# A Helical Minibinder Against an Imm1 Family Immunity Protein

How does a helix hold on to a patch of strands and loops where aromatic rings sit beside carboxylates and exposed backbone? The rings offer a surface to pack against, but polar groups that give up their water need new partners in return. That was the problem posed by our target, an Imm1 family immunity protein from Micromonosporaceae.

The target sequence was: MSSGYLLYWGADNTASATTMEEVDEILDRVSAAGPNMVDLTADGNDDAGLQIGVGHPHRAVVLIFDEDGGYIWQPDVPEWKESIEFSYGGQPAVYSPARTRITPVAARRAVGEYLRTGALPADMRVDPEN

The starting binder, 81 residues long, was: NPGFDVDAAADAAVEEIKKIEDKEEAEEAALEKFLDIIEKTDDYDEVLERFWEYANEQGGNAALEEIYGKLYRAAVEKRSQ

Here is the predicted structure of the unmutated complex.
């Protein structure tokens, strides 16, 4: 079976991953370097996947970029107090509190559930307008 | 003699994109024009910076962030050649 996902981060890093354990290992490594975006695409489909912000101690970013996508957020988590900058291919990408309305732990759960089932945990929402 | 001038190419692309009234058509043109610039230079950081500036001027939105992602991934893949 071909690899399931391609991950991109930093100036020129790429990796293939076939399991959620491998995805999480890459996200952990990127997170340790501070706030960074990671692009994750389905193998063979550059038009579908996730943009994932990791490395901030309190909030994350998860953007689904397929036809019914948008920012994932938790109704029970308050908006963060300020915008957060994530490095995205070397550019300072600034995300509003509405777009970082998900905790790092919840973000990993969302990524895992979405990649496995195409659905979100019941405690999360998608909002393309955020 | 200077090589390919990314800033001039990006300025010209943005000027043409701004003439397009249909939002989706303008977004498609942005992707096509900036991918073309990536093919003509090794200064990918400048191309990505110029696109990100354009996206921010438009107010930022999920569609332009998705396009940035496509440009970024194209640049990373070209670097690996």
């Amino acid at each position: 079976m071909s690899s399931g996902y391609l991950l991109y981060w930093g100036a020129d890093n790429t990796a293939s991953a076939t399991t959620m354990e491998e995805v999480d290992e890459i996200l952990d490594r990127v997170s340790a370097a501070g706030p960074n975006m990671v692009d994750l695409t389905a193998d063979g489909n550059d038009d579908a996947g996730l943009q994932i912000g990791v490395g901030h101690p309190h909030r994350a970013v998860v953007l689904i970029f397929d036809e019914d996508g948008g920012y994932i957020w938790q109704p029970d988590v308050p908006e963060w107090k300020e915008s957060i900058e994530f490095s995205y291919g070397g550019q300072p990408a600034v995300y509003s509190p509405a777009r970082t309305r998900i905790t790092p732990v919840a973000a990993r759960r969302a990524v895992g559930e979405y990649l496995r089932t195409g659905a979100l945990p019941a405690d999360m929402r998608v909002d393309p307008e955020n | 003699n200077p090589g390919f001038d990314v800033d001039a190419a990006a300025d010209a692309a943005v000027e043409e994109i701004k003439k397009i009234e249909d939002k989706e058509e303008a977004e498609e043109a942005a992707l096509e024009k900036f991918l073309d610039i990536i093919e003509k230079t090794d200064d990918y950081d400048e191309v990505l910076e110029r696109f990100w500036e354009y996206a921010n001027e438009q107010g930022g939105n999920a569609a332009l962030e998705e396009i940035y992602g496509k440009l970024y991934r194209a640049a990373v893949e070209k670097r690996s050649q």

All structures and effects here came from computation, and none was confirmed by experiment. The binder met the target mainly through its fourth helix, with some help from the third. Each candidate carried one change to the best design so far, which we will call the parent.

## The acidic patch and the rim

The first candidate was R73P. In helix 4, the binder's R73 had packed against target Y8, D39 and T41, formed salt bridges with D39 and D46, and hydrogen-bonded to the D46 backbone. The R73P mutation was predicted to compromise affinity severely. No reliable complex emerged. Proline probably cost twice over, removing the positive charge and disturbing the helix.

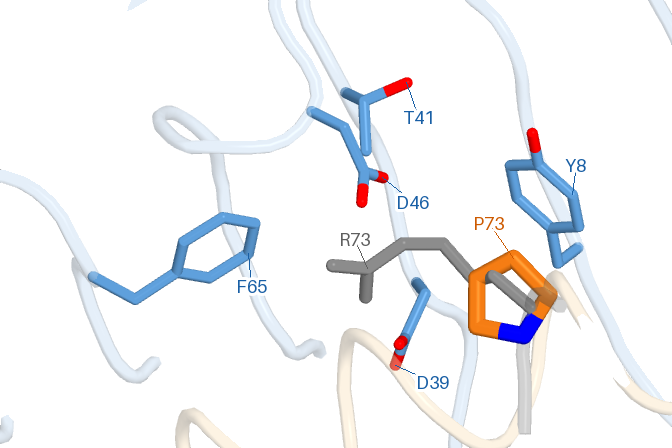
R73P overlaid on the parent's pose near target Y8, D39, T41 and D46, with the old side chain gray, the new one orange and the target's residues blue. The close-ups each come from a single predicted structure, whose polar contacts are dashed; the description keeps to bonds found in a majority of the models.

Next came E49L, in helix 3, where the binder's glutamate had rested against target Q91. As for this change, the binder ended up binding far worse in the prediction, and could not be placed with confidence. So modest a contact did not explain so large a loss, though leucine may have been a poor match for polar surroundings.

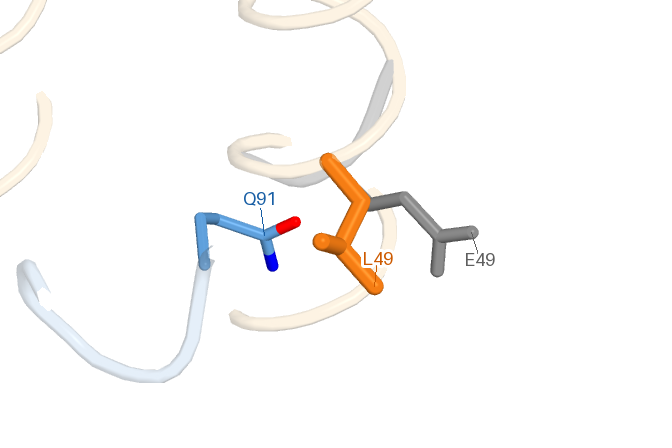
E49L overlaid on the parent's pose beside target Q91.

## The central face of helix 4

Y68F removed a hydroxyl from the binder. The tyrosine had lain against target Y88 and Q91 and hydrogen-bonded to the Y88 backbone. With Y68F, the binder was expected to hold the target about as before, and the parent stayed. Phenylalanine kept the packing without the hydrogen bond, which suggested that the bond was worth little more than one to water.

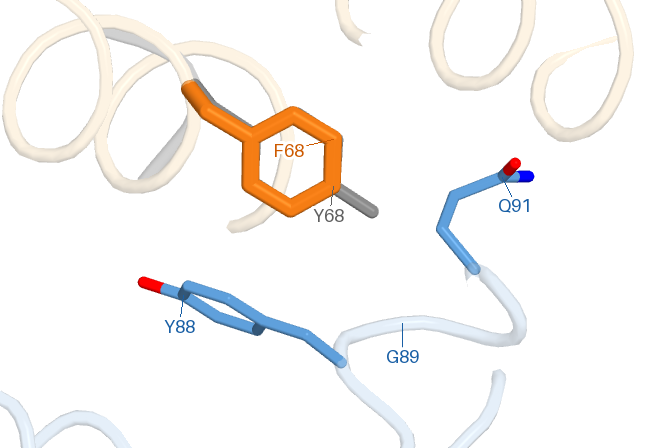
Y68F beside target Y88, G89 and Q91.

R73W put an indole in place of the binder arginine that had bridged target D39 and D46. The model suggested that this left affinity far lower than before. It found no convincing pose. Tryptophan offered plenty of surface for target Y8, but presumably could not satisfy the carboxylates.

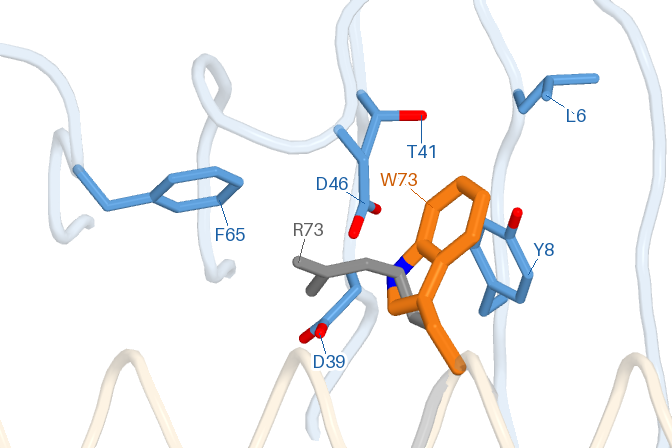
R73W overlaid on the parent's pose near target Y8, D39, T41 and D46.

G69K added a long, positive side chain where the binder's glycine had only grazed target D39, Q51 and Y88. Our model suggested that G69K greatly hindered recognition, leaving the binding mode uncertain. Even with an aspartate nearby to pair with, the helix probably sat too close to the target to admit a lysine.

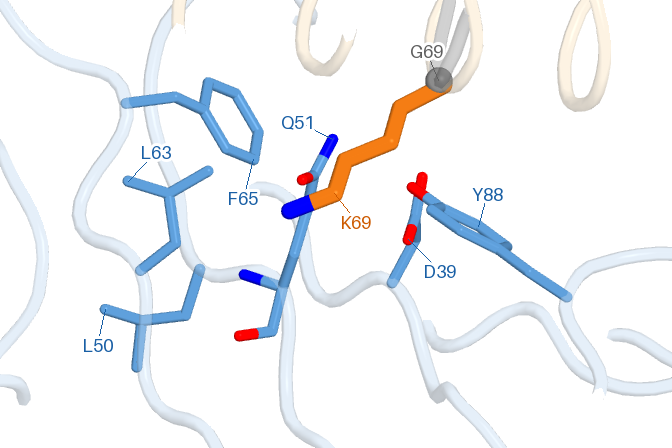
G69K overlaid on the parent's pose near target D39, Q51 and Y88.

R73H offered a shorter polar residue in place of the binder arginine and its salt bridges to target D39 and D46. The mutation sharply compromised predicted affinity. Histidine still packed on target Y8 and D39 and hydrogen-bonded to D39, but the salt bridges and the contacts with T41 and D46 were gone. Being mostly neutral, it apparently lacked both the charge and the reach for this patch.

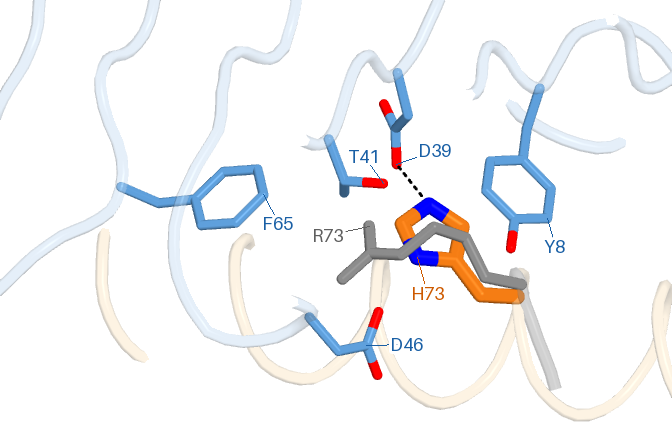
R73H among target Y8, D39, T41 and D46.

V76Y enlarged a binder residue that had nestled against target Y8 and D12. Here the binder ended up binding much worse, by the model's estimate. The tyrosine kept those neighbors and reached target T14, but binder E77 no longer packed on Y8. The ring may have gained its new contact by upsetting the fit next door.

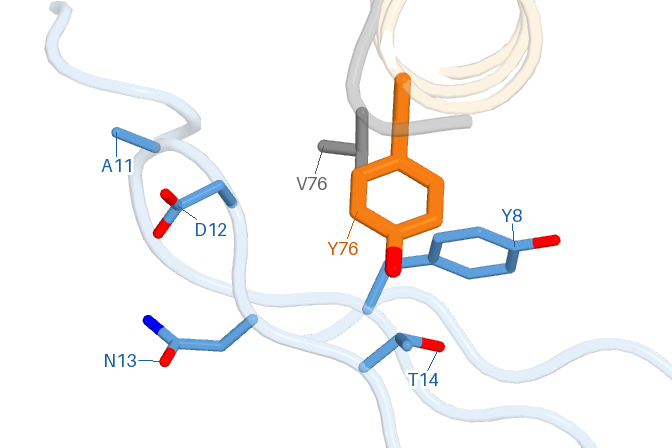
V76Y near target Y8, D12 and T14.

R73Y tried a ring tipped with a hydroxyl where the binder's arginine had lain across target Y8 and paired with D39 and D46. With R73Y, the binder was predicted to bind far less avidly, and no dependable pose was found. Like proline, tryptophan and histidine, tyrosine could not supply a positive charge on a long, flexible arm, the likeliest requirement here.

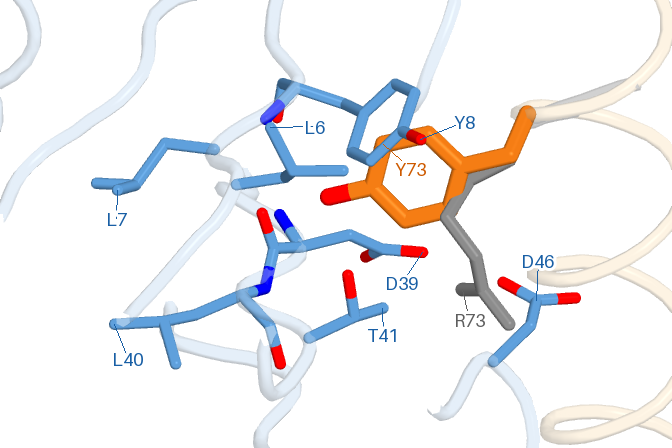
R73Y overlaid on the parent's pose near target Y8, D39, T41 and D46.

## Along helix 4, from end to end

R79L changed a residue near the binder's C terminus, where arginine had hydrogen-bonded to the backbone of target A11, in a loop. The model suggested that affinity fell far below the parent's. It could not settle on a complex. Leucine had no side-chain donor for that backbone, and may also have lost a general attraction to the acidic surface.

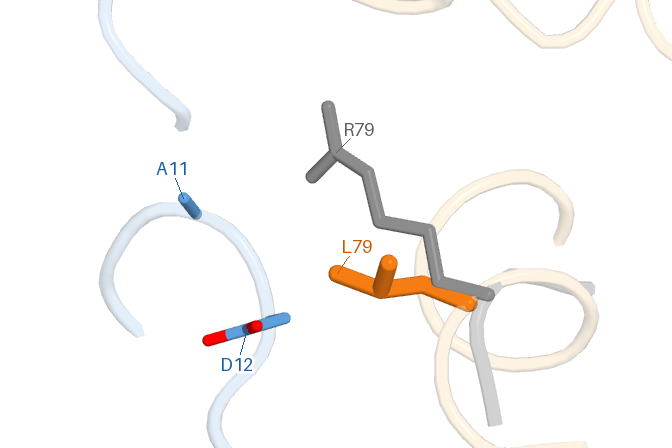
R79L overlaid on the parent's pose near target A11 and D12.

G69Y placed an aromatic ring at the binder glycine that had just brushed target D39, Q51 and Y88. Our model suggested that it badly hindered recognition, and gave no trustworthy pose. Lysine and tyrosine shared little besides bulk, so lack of room was the simplest reading of both results.

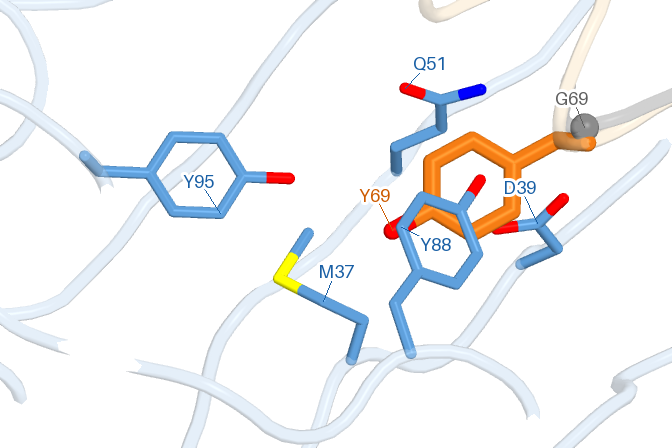
G69Y overlaid on the parent's pose near target D39, Q51 and Y88.

E65D shortened an acidic binder side chain early in helix 4. The glutamate had formed a salt bridge with target R99 and a hydrogen bond with Y71, along with a backbone-mediated hydrogen bond to Q51. The E65D mutation boosted predicted affinity, and this candidate became the parent. Aspartate kept all those interactions, while binder A62 gained packing on target Y71 and binder W52 lost its contact with target Q91. The shorter arm may have drawn this end of the helix closer, with less flexibility to surrender on binding.

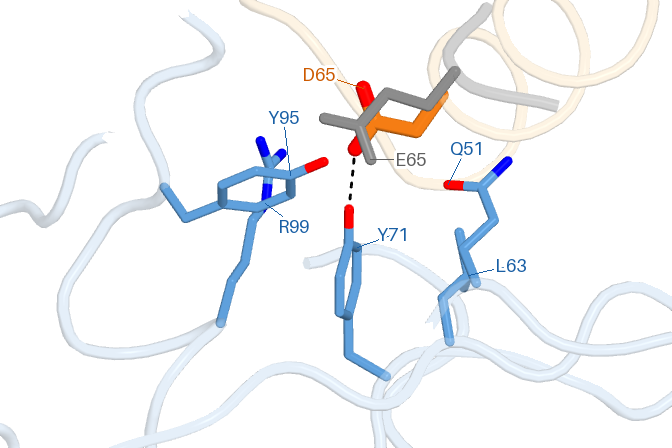
E65D among target Q51, Y71 and R99.

Y72W, made on that new parent, enlarged a ring at the heart of the site. The binder's tyrosine had packed against target Y8, W9, D39, Y88 and G89 and hydrogen-bonded to the backbone of W9 and G10. As for Y72W, the computed binding ended up far worse, with no credible docked arrangement. The indole was probably the wrong shape for the niche, and it had no hydroxyl to offer the backbone.

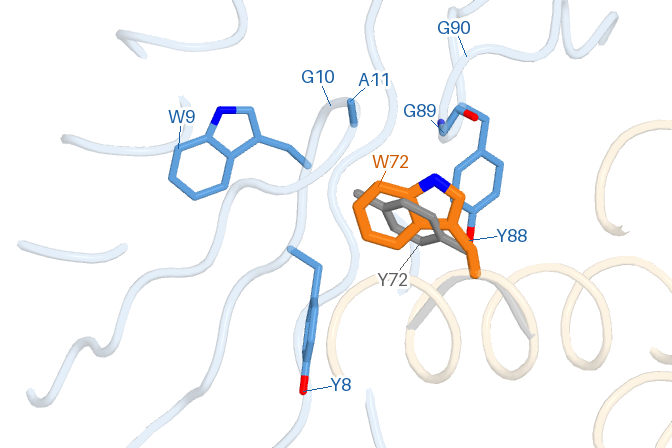
Y72W overlaid on the parent's pose near target Y8, W9, G10, Y88 and G89.

E66T put a small, neutral residue where the binder's glutamate had leaned on target F65. With E66T, the binder was expected to bind more avidly, so this change was carried forward alongside E65D. Threonine still packed on F65, while binder R73 lost a contact with that ring. The contacts alone did not account for the gain; plausibly, an uncharged side chain better suited a phenyl ring on a surface already rich in acids.

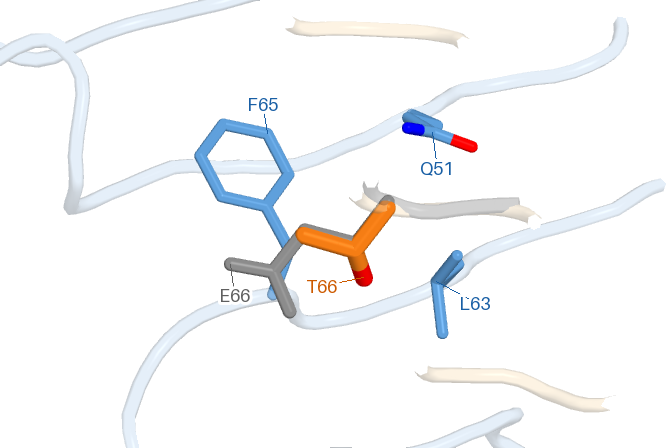
E66T near target Q51, L63 and F65.

## Around target Y88 and Q91

Y68A stripped away the binder ring that had packed on target Y88 and Q91 and hydrogen-bonded to the Y88 backbone. The model suggested that this left affinity about where it was, and the change was not kept. Alanine made no lasting contact, and binder G60 lost its backbone hydrogen bond to target R99. However, binder L48 and W52 gained packing on target Q91, and binder D65 on target Y71. Neighbors seemed able to compensate, and, as with phenylalanine, the tyrosine looked dispensable.

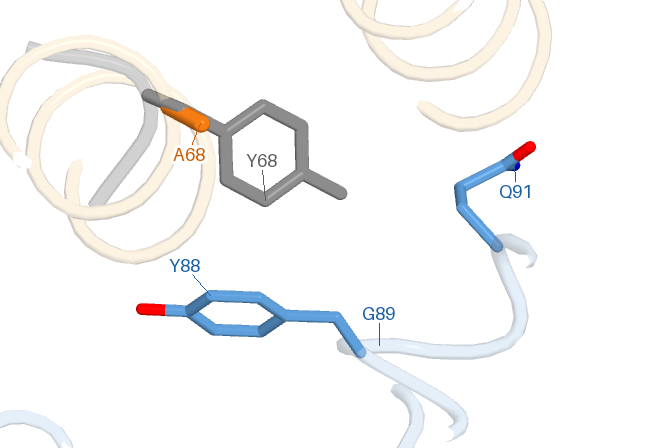
Y68A beside target Y88, G89 and Q91.

E49D shortened the binder glutamate that had rested on target Q91. Our model suggested that it hardly affected recognition, so the parent stood. Aspartate still met Q91; binder Y68 lost its packing on that residue, and binder R79 gained some on target D12. Set beside the leucine result, obtained on an earlier parent, this hinted that charge or polarity mattered more here than length.

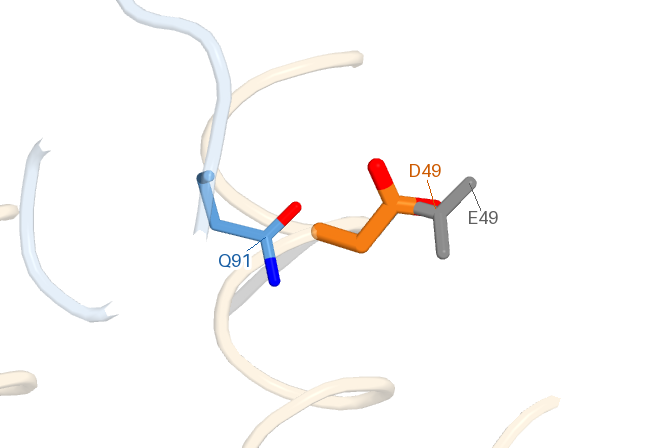
E49D beside target Q91.

Y72I substituted a branched aliphatic residue for the binder tyrosine that had sat among target Y8, W9, D39, Y88 and G89. The mutation was predicted to compromise affinity heavily. Isoleucine touched only Y88 and G89, and the hydrogen bonds to the W9 and G10 backbone vanished. Packing was also lost between binder Y68, R73 and E77 and target Q91, D39 and Y8, respectively. With tryptophan also faring poorly, the niche appeared to need tyrosine's shape, its hydroxyl, or both.

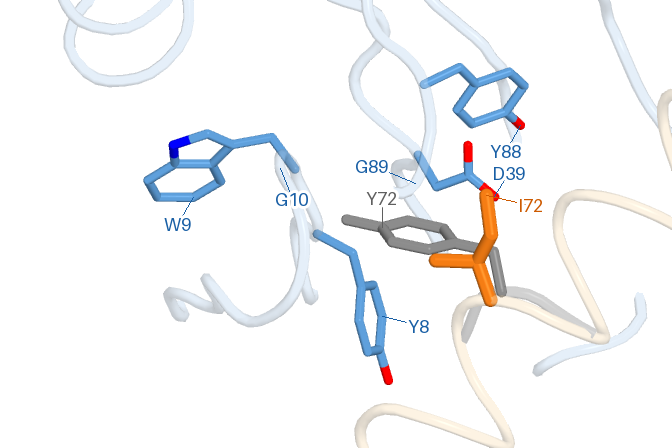
Y72I among target Y8, W9, G10, D39, Y88 and G89.

## The far side of helix 4

I67A trimmed a binder residue that had made no consistent contact with the target. As for this change, the binder ended up binding about as well as before in the model, and the parent was retained. Alanine did not engage the target either, and probably preserved the helix well enough to leave the interface undisturbed.

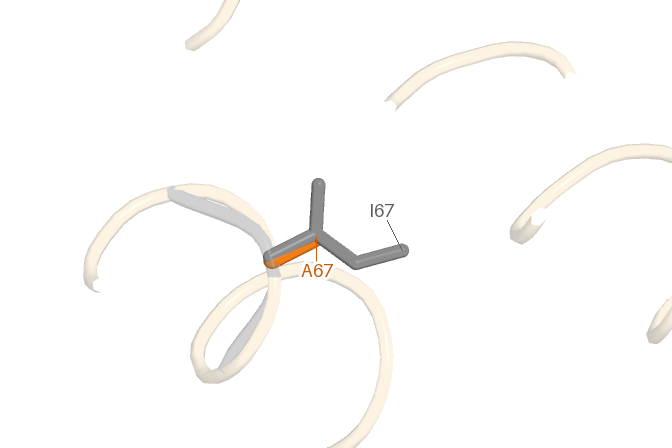
I67A, with no target residue near enough to be drawn.

## What the target asked of a binder

The best design overall carried E65D and E66T. It was predicted to bind better than the starting design, through a confidently modelled interface.

Its sequence was: NPGFDVDAAADAAVEEIKKIEDKEEAEEAALEKFLDIIEKTDDYDEVLERFWEYANEQGGNAALDTIYGKLYRAAVEKRSQ

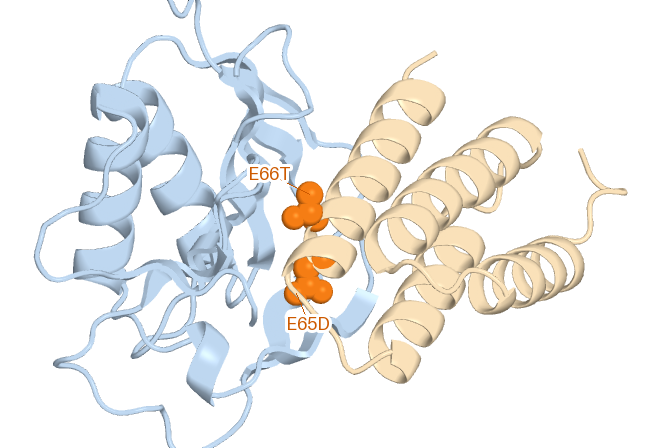
The final complex, with the target pale blue, the binder pale orange and the side chains that differ from the start shown as orange spheres.

The predictions favored a close-lying helix anchored by binder Y72 and R73. The tyrosine filled the niche by target Y8 and Y88 and bonded to the W9 and G10 backbone, while the arginine spanned target D39 and D46. Around them, the preferred binder residues were glycine at 69, a compact valine at 76, and arginine at 79 for the target's A11 backbone.

Both predicted gains came early in helix 4, from shorter side chains: aspartate at binder position 65, facing target R99 and Y71, and neutral threonine at 66, against target F65. Binder position 49 accepted either acid beside target Q91, and positions 67 and 68 tolerated alanine.

The changes to avoid, by these predictions, were large side chains at binder positions 69 and 76, leucine at 49 or 79, and replacements at 72 or 73 that gave up the original polar interactions, however much hydrophobic surface they offered.